Side-chain changes in a minibinder against a Kalanchoe X8 domain-containing protein

The target, from an X8 domain-containing protein of Kalanchoe fedtschenkoi: MAFHQKMSACSAMLIMMMMMLSIETSAARSYDSQQKVPCWCVALATADDTQLQAGIDYACAHTDCRDIQAGGLCLDPDNVQWHASFAYNSYIAVKQTPSDCYFNGTAGITTKNPSHGSCHFLNFLCTPAH

The starting binder, a 65-residue miniprotein: QKPAFMSPDEMFFQELFLILLQEGSISDETYEKAKKEFPPMSEKEAKAILKHAERKYERLLARNQ

The binder's N-terminal loop lies against target Ser99, Cys101, Tyr102 and the strand bearing Gly108 and Ile109. Its first helix runs from target Val42–Ala45 past Lys112 and Pro114 to Gln81, Trp82 and His116, and its third helix reaches target Asp49, Asn79 and Gln81. All structures and binding changes here are computational predictions, not observations. Each trial changes one binder residue in the baseline, the best design up to that point.

1. The change p.Phe5Tyr adds a hydroxyl to a ring in the N-terminal loop that packs against target Ile109 and Ala129. Predicted affinity is higher, and this becomes the baseline. Yet Tyr5 holds no steady contact, binder Pro3 leaves target Cys101 and Tyr102, and binder Gln14 leaves target Val42. The contacts do not account for the gain.

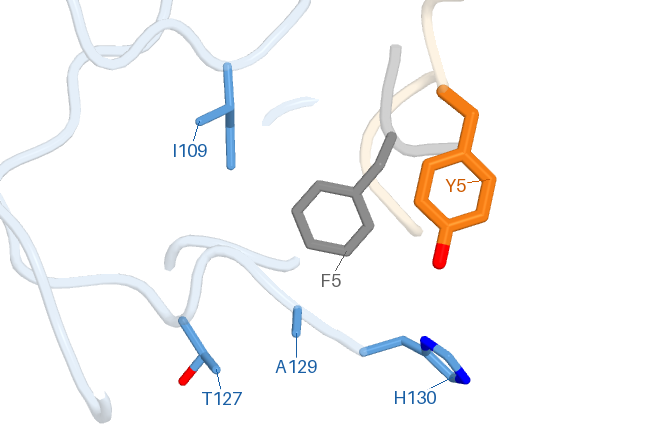
The p.Phe5Tyr change beside target Ile109, Thr127, Ala129 and His130, with the old side chain gray, the new one orange and target residues blue. Each close-up shows one of several predicted models, with close polar atoms joined by dashes; the text goes by what most predictions agree on, which may be fewer bonds.

2. In helix 1, p.Leu21Thr replaces a leucine resting on target Gln81 and Trp82. The modelled interaction gets weaker, so leucine stays. Thr21 only grazes target Pro77 and Asn79, and binder Gln22 loses its backbone hydrogen bond to target His116, although the N-terminal loop gains contacts. Threonine is probably too short and polar to cover this patch.

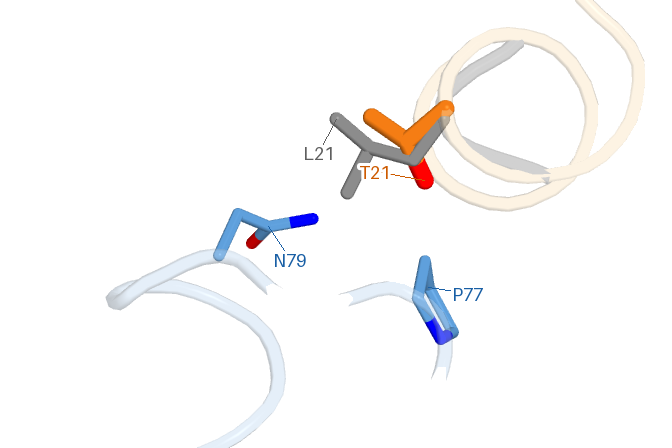
The p.Leu21Thr change near target Pro77 and Asn79, with the old binder superposed on the new pose.

3. Gln14, also in helix 1, hydrogen-bonds to the backbone of target Ala43 and Ala45 and packs against Leu44. With p.Gln14His, predicted affinity is about the same, and the baseline stands. His14 trades those contacts for packing on target Val42. Helix 1 loses other contacts while the N-terminal loop gains some, and the two effects may cancel.

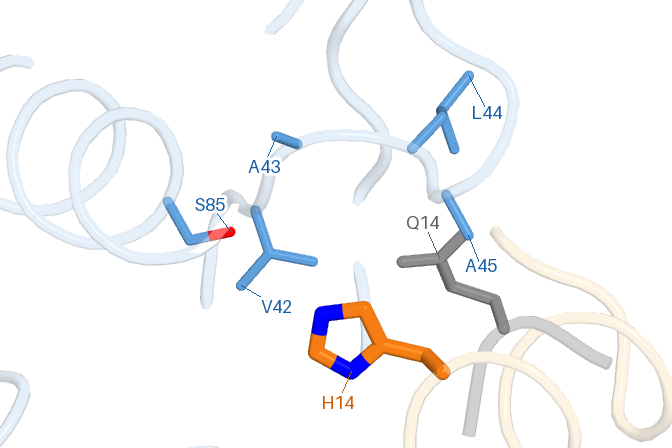
The p.Gln14His change with target Val42, Ala43, Leu44, Ala45 and Ser85.

4. The change p.Glu37Asp shortens an acidic side chain in helix 2 that has no steady contact with the target. The variant is predicted to bind far worse and is dropped. It cannot be placed on the target with confidence, so there are no contacts to interpret. Aspartate may destabilize the helix, or lack the reach to approach nearby target Lys112.

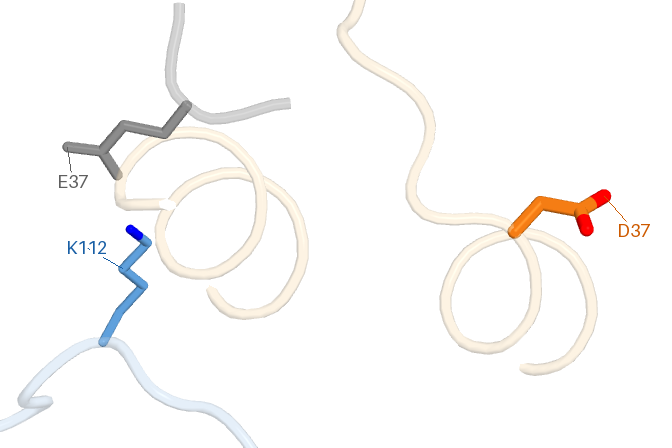
The p.Glu37Asp change near target Lys112, with the variant superposed on the earlier design's pose.

5. Gln22 of helix 1 packs against target Trp82 and His116, hydrogen-bonds to the backbone of Pro114 and uses its own backbone to bond to His116. With p.Gln22His the modelled interaction gets stronger, and the change is kept. His22 gives up both hydrogen bonds but packs against target Pro77 as well as Trp82 and His116. A flat imidazole plausibly fits well among these three rings. Contacts also rise in the N-terminal loop and fall at binder Gln14 and Phe17, so the benefit may not all be local.

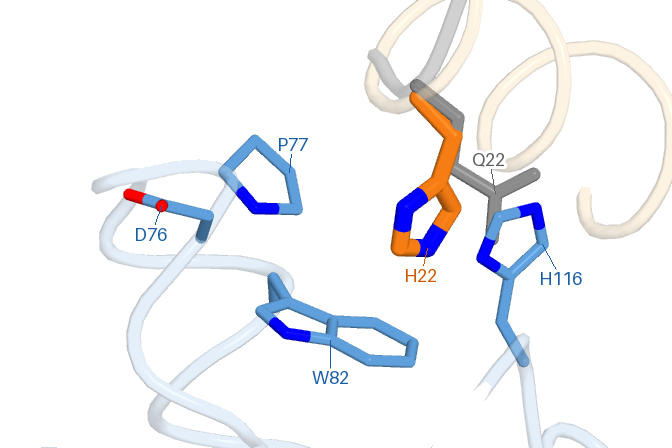
The p.Gln22His change with target Asp76, Pro77, Trp82 and His116, the old binder superposed on the new pose.

6. Back in the N-terminal loop, p.Ala4Phe enlarges a residue whose only contact is a main-chain hydrogen bond with target Ile109. This design is predicted to bind better and takes over as the baseline. Phe4 keeps the bond and lays its ring on target Leu44 and Gly108, while binder Gln14 and Phe17 regain target Ala45. Glycine leaves the strand surface open, and the ring likely covers nonpolar area that a methyl cannot reach.

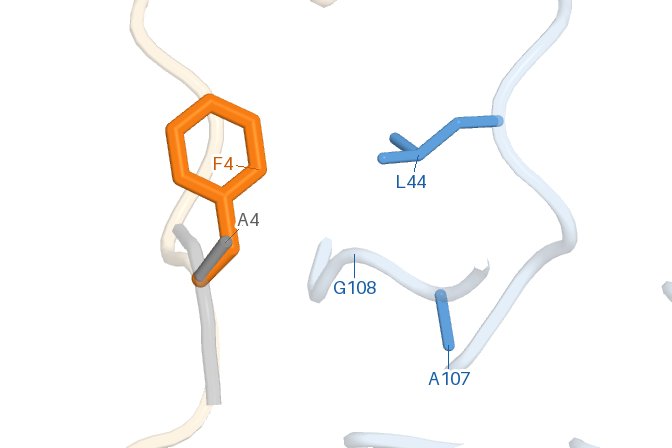
The p.Ala4Phe change with target Leu44, Ala107 and Gly108.

7. At the binder's N-terminus, Gln1 packs against target Tyr102, and p.Gln1Tyr puts an aromatic ring there. Predicted affinity is lower, so glutamine remains. Tyr1 touches the same residue and nothing else changes, leaving the loss unexplained by the contacts.

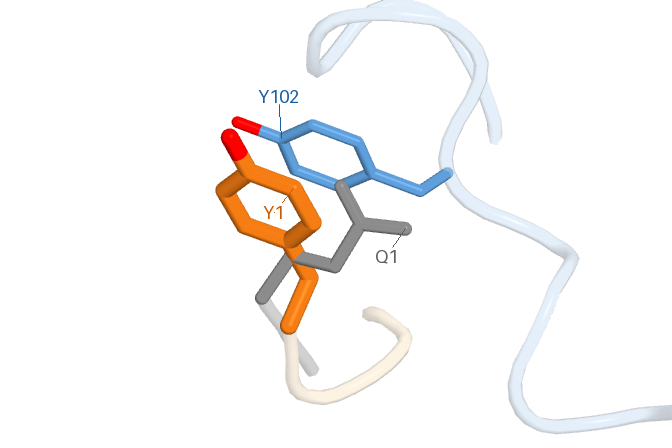
The p.Gln1Tyr change beside target Tyr102.

8. The change p.Phe13Val removes a helix 1 ring that packs against target Ala45. The modelled interaction is essentially unchanged, and the baseline keeps Phe13. Val13 has no steady contact and binder Gln14 loses its hydrogen bond to target Ala45, but binder Lys56 now packs on that alanine. The ring seems dispensable, perhaps because helix 3 can cover the same spot.

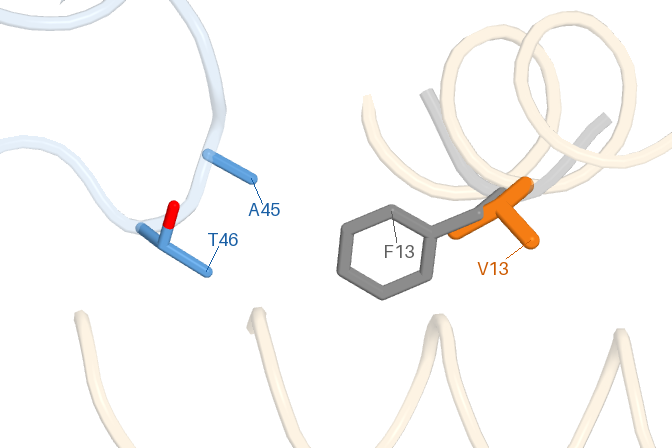
The p.Phe13Val change with target Ala45 and Thr46.

9. With p.Gln1Leu, an aliphatic side chain replaces the glutamine lying against target Tyr102. The design is predicted to bind worse and is set aside. Leu1 hardly reaches the tyrosine. Taken with the Tyr1 result, this suggests that the chain end, probably well exposed to solvent, prefers a flexible polar residue to a more hydrophobic one.

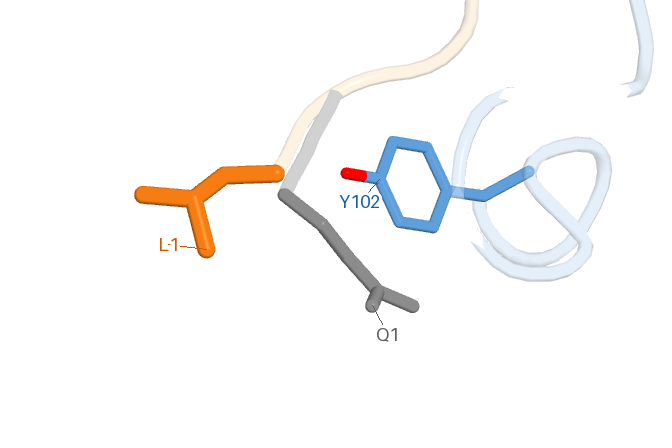
The p.Gln1Leu change beside target Tyr102.

10. In the current baseline, Tyr5 packs against target Ile109, Cys126, Pro128 and Ala129. After p.Tyr5Pro, predicted affinity is far lower, and tyrosine stays. Pro5 retains only Ala129, and neighboring binder Phe4 comes off target Leu44 and Gly108. Proline removes the large ring and restricts the backbone, which probably disturbs the seating of both loop residues.

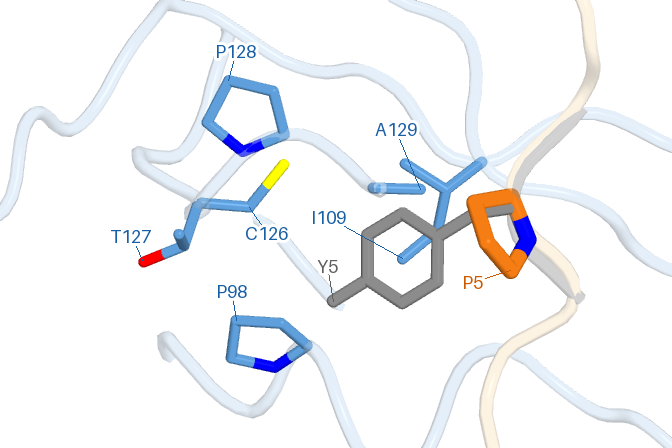
The p.Tyr5Pro change with target Pro98, Ile109, Cys126, Thr127, Pro128 and Ala129.

11. The change p.Leu21Asp puts a charge in helix 1 where leucine now just brushes target Pro77, Asn79, Gln81 and Trp82. The modelled interaction gets much weaker, and the change is discarded. Asp21 does pack on Pro77 and hydrogen-bond to Asn79, and binder Leu60 also gains that asparagine, while binder Tyr5 loses target Cys126. One hydrogen bond may not repay the cost of stripping water from a carboxylate. Like threonine, aspartate is also shorter, more polar and less suited to a helix than leucine.

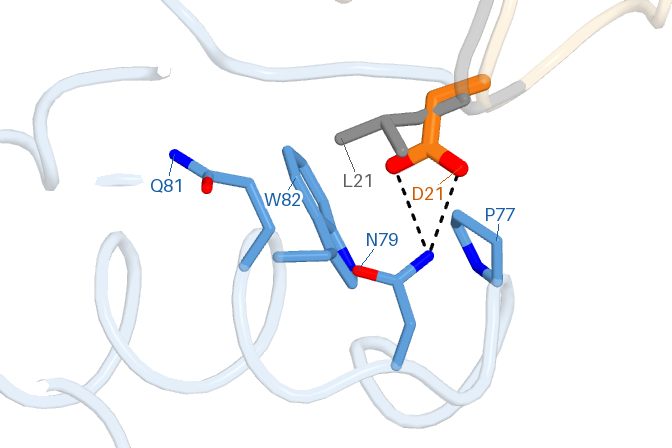
The p.Leu21Asp change with target Pro77, Asn79, Gln81 and Trp82.

12. Phe4 covers target Leu44 and Gly108 and shares a main-chain hydrogen bond with Ile109. Adding a hydroxyl through p.Phe4Tyr leaves predicted affinity about level, so the baseline is retained. Tyr4 keeps Leu44 and the bond but not Gly108. Binder Tyr5 swaps packing on target Cys126 for a hydrogen bond to the Thr127 backbone, and binder Gln14 and Phe17 lose target Ala45. Either ring appears to serve.

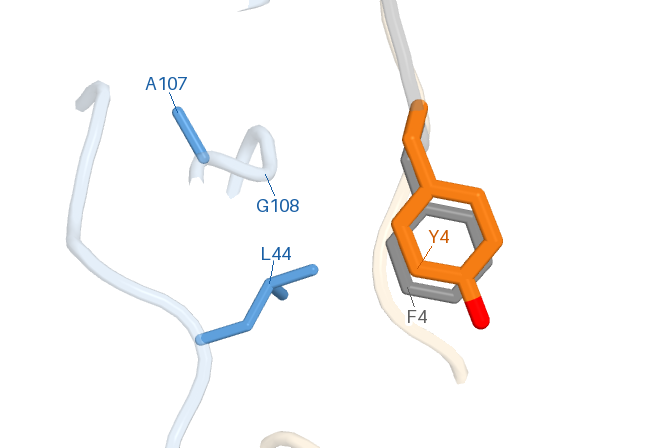
The p.Phe4Tyr change with target Leu44, Ala107 and Gly108.

13. In helix 3, p.Lys56Thr replaces a lysine that makes only glancing contact with target Thr46. Predicted affinity is higher, giving a new baseline. Thr56 packs against target Ala45 and binder Leu60 settles on target Gln81, though binder Gln14 loses its hydrogen bond to Ala45. A short, uncharged side chain may let the helix sit more snugly on this small nonpolar surface.

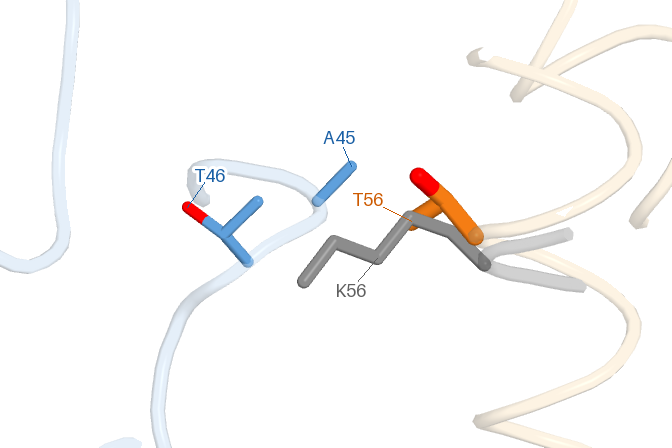
The p.Lys56Thr change with target Ala45 and Thr46.

14. The change p.Phe4Tyr returns, now alongside Thr56, with Phe4 still on target Leu44 and Gly108 and bonded through its backbone to Ile109. The variant is predicted to bind about as well, and Phe4 stays. This time Tyr4 keeps Gly108 and the bond but loses Leu44, while binder Met6 picks up target Val42. The hydroxyl seems to bring no net benefit in either background.

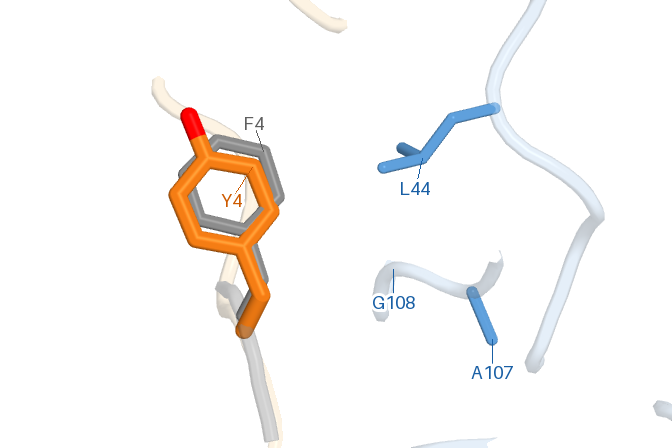
The p.Phe4Tyr change in the Thr56 background, with target Leu44, Ala107 and Gly108.

15. Phe38, in the loop after helix 2, packs against target Lys112, and p.Phe38His gives it a smaller, polar ring. The modelled interaction gets weaker, leaving the baseline in place. His38 has no steady contact with the target. A phenyl ring is likely the better partner for lysine, offering a nonpolar face to its methylenes and an electron-rich one to its charge.

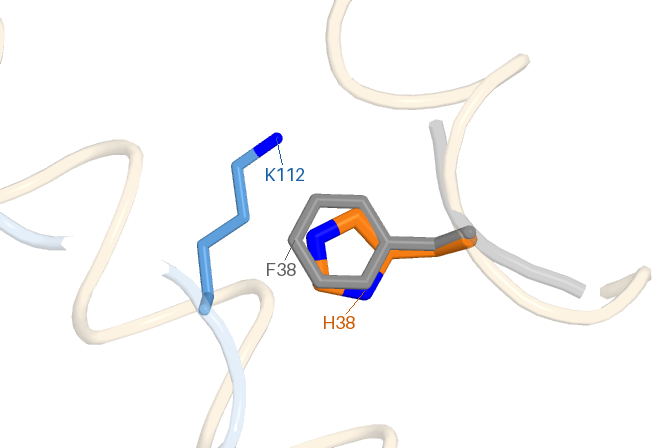
The p.Phe38His change beside target Lys112.

16. Near the end of helix 3, p.Asn64His alters a residue that scarcely touches target Asp49. Predicted affinity hardly moves, and the change is not adopted. His64 is just as loosely associated with the aspartate, as might be expected at the rim of the interface.

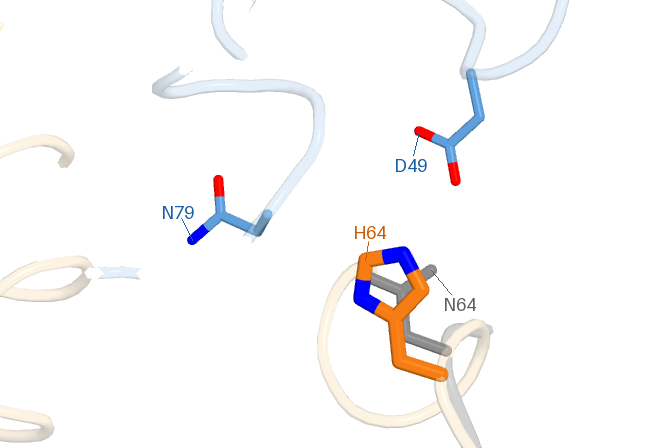
The p.Asn64His change with target Asp49 and Asn79.

17. The change p.Gln1Arg places a long cationic side chain where glutamine meets target Tyr102. The modelled interaction is about as strong as before, and Gln1 remains. Arg1 preserves the packing. Its tolerance, where tyrosine and leucine both cost something, fits a preference for flexible polar side chains here.

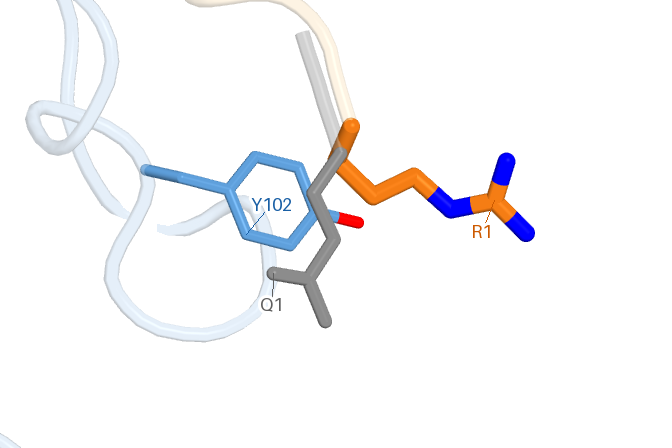
The p.Gln1Arg change beside target Tyr102.

18. Met6 of the N-terminal loop packs against target Gly108 and Ile109 and forms a main-chain hydrogen bond with the latter. With p.Met6Arg the design is predicted to bind far worse, so methionine is retained. No reliable pose emerges, and any explanation is tentative. Forcing a charged group against this nonpolar stretch of strand may unseat the loop.

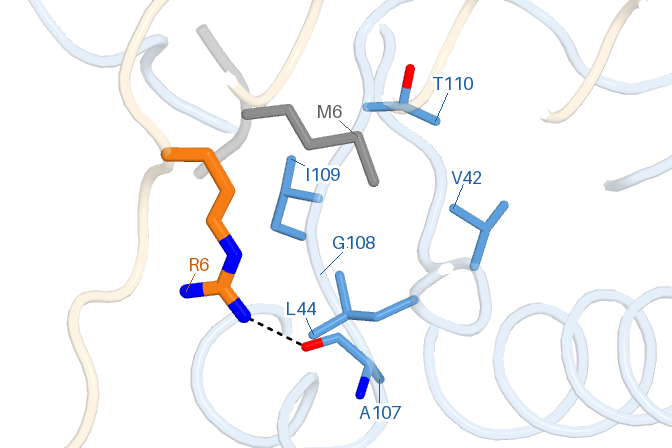
The p.Met6Arg change with target Val42, Leu44, Ala107, Gly108, Ile109 and Thr110.

19. In helix 1, p.Glu15Ile replaces a glutamate that packs against target Lys112 and forms a salt bridge with it. Predicted affinity is much lower, and the change is not kept. Ile15 has no steady contact, and the binder adopts a different pose. Isoleucine cannot pair with the lysine's charge, and that pairing probably helps fix the binder's orientation.

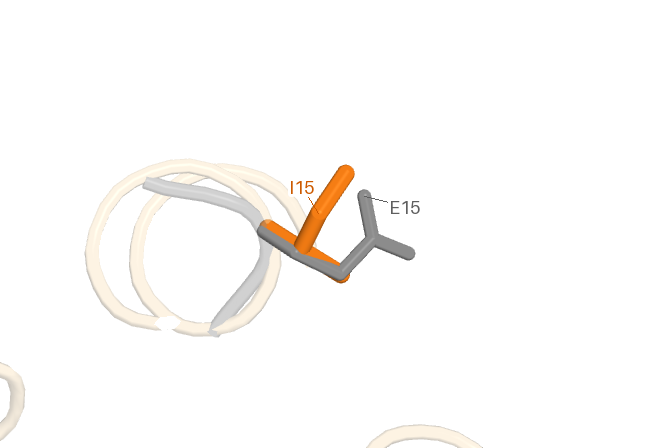
The p.Glu15Ile change, with the old binder superposed on the new pose and no target residue near enough to draw.

The best design overall is the baseline from trial 13, carrying p.Ala4Phe, p.Phe5Tyr, p.Gln22His and p.Lys56Thr. It is predicted to bind far better than the starting binder, and its interface is modelled with confidence.

Its sequence: QKPFYMSPDEMFFQELFLILLHEGSISDETYEKAKKEFPPMSEKEAKAILKHAERTYERLLARNQ

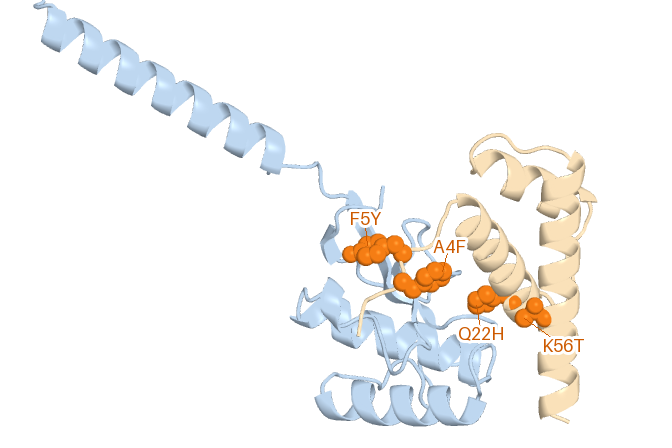
The final complex, with the target pale blue, the binder pale orange and side chains that differ from the start as orange spheres.

For this target, the predictions favor a binder loop laid along the Gly108–Ile109 strand, held by main-chain hydrogen bonds from binder positions 4 and 6. Position 4 suits an aromatic ring, phenylalanine or tyrosine, over target Leu44 and Gly108. Position 5 does best with tyrosine, which ends up against target Ile109, Pro128 and Ala129, and position 6 with nonpolar methionine. Proline at 5 and arginine at 6 are strongly disfavored.

At target Lys112, they favor keeping binder Glu15 and Glu37, both salt-bridged to it in the final model, with Phe38 packed alongside. Removing the charge at 15, shortening the acid at 37 or making the ring at 38 polar all lower predicted affinity. Near target Pro77, Trp82 and His116, the preference is for histidine at binder position 22 and leucine at 21, where short polar or acidic residues are best avoided. Over target Ala45, compact threonine at binder position 56 is preferred to lysine.

Binder positions 13, 14 and 64 each tolerate the one substitution tried, and position 1 favors glutamine or arginine over tyrosine or leucine. Binder Phe17, Leu18, Leu60 and Arg63, the last paired with target Asp49, also line the modelled interface, but their preferences remain untested.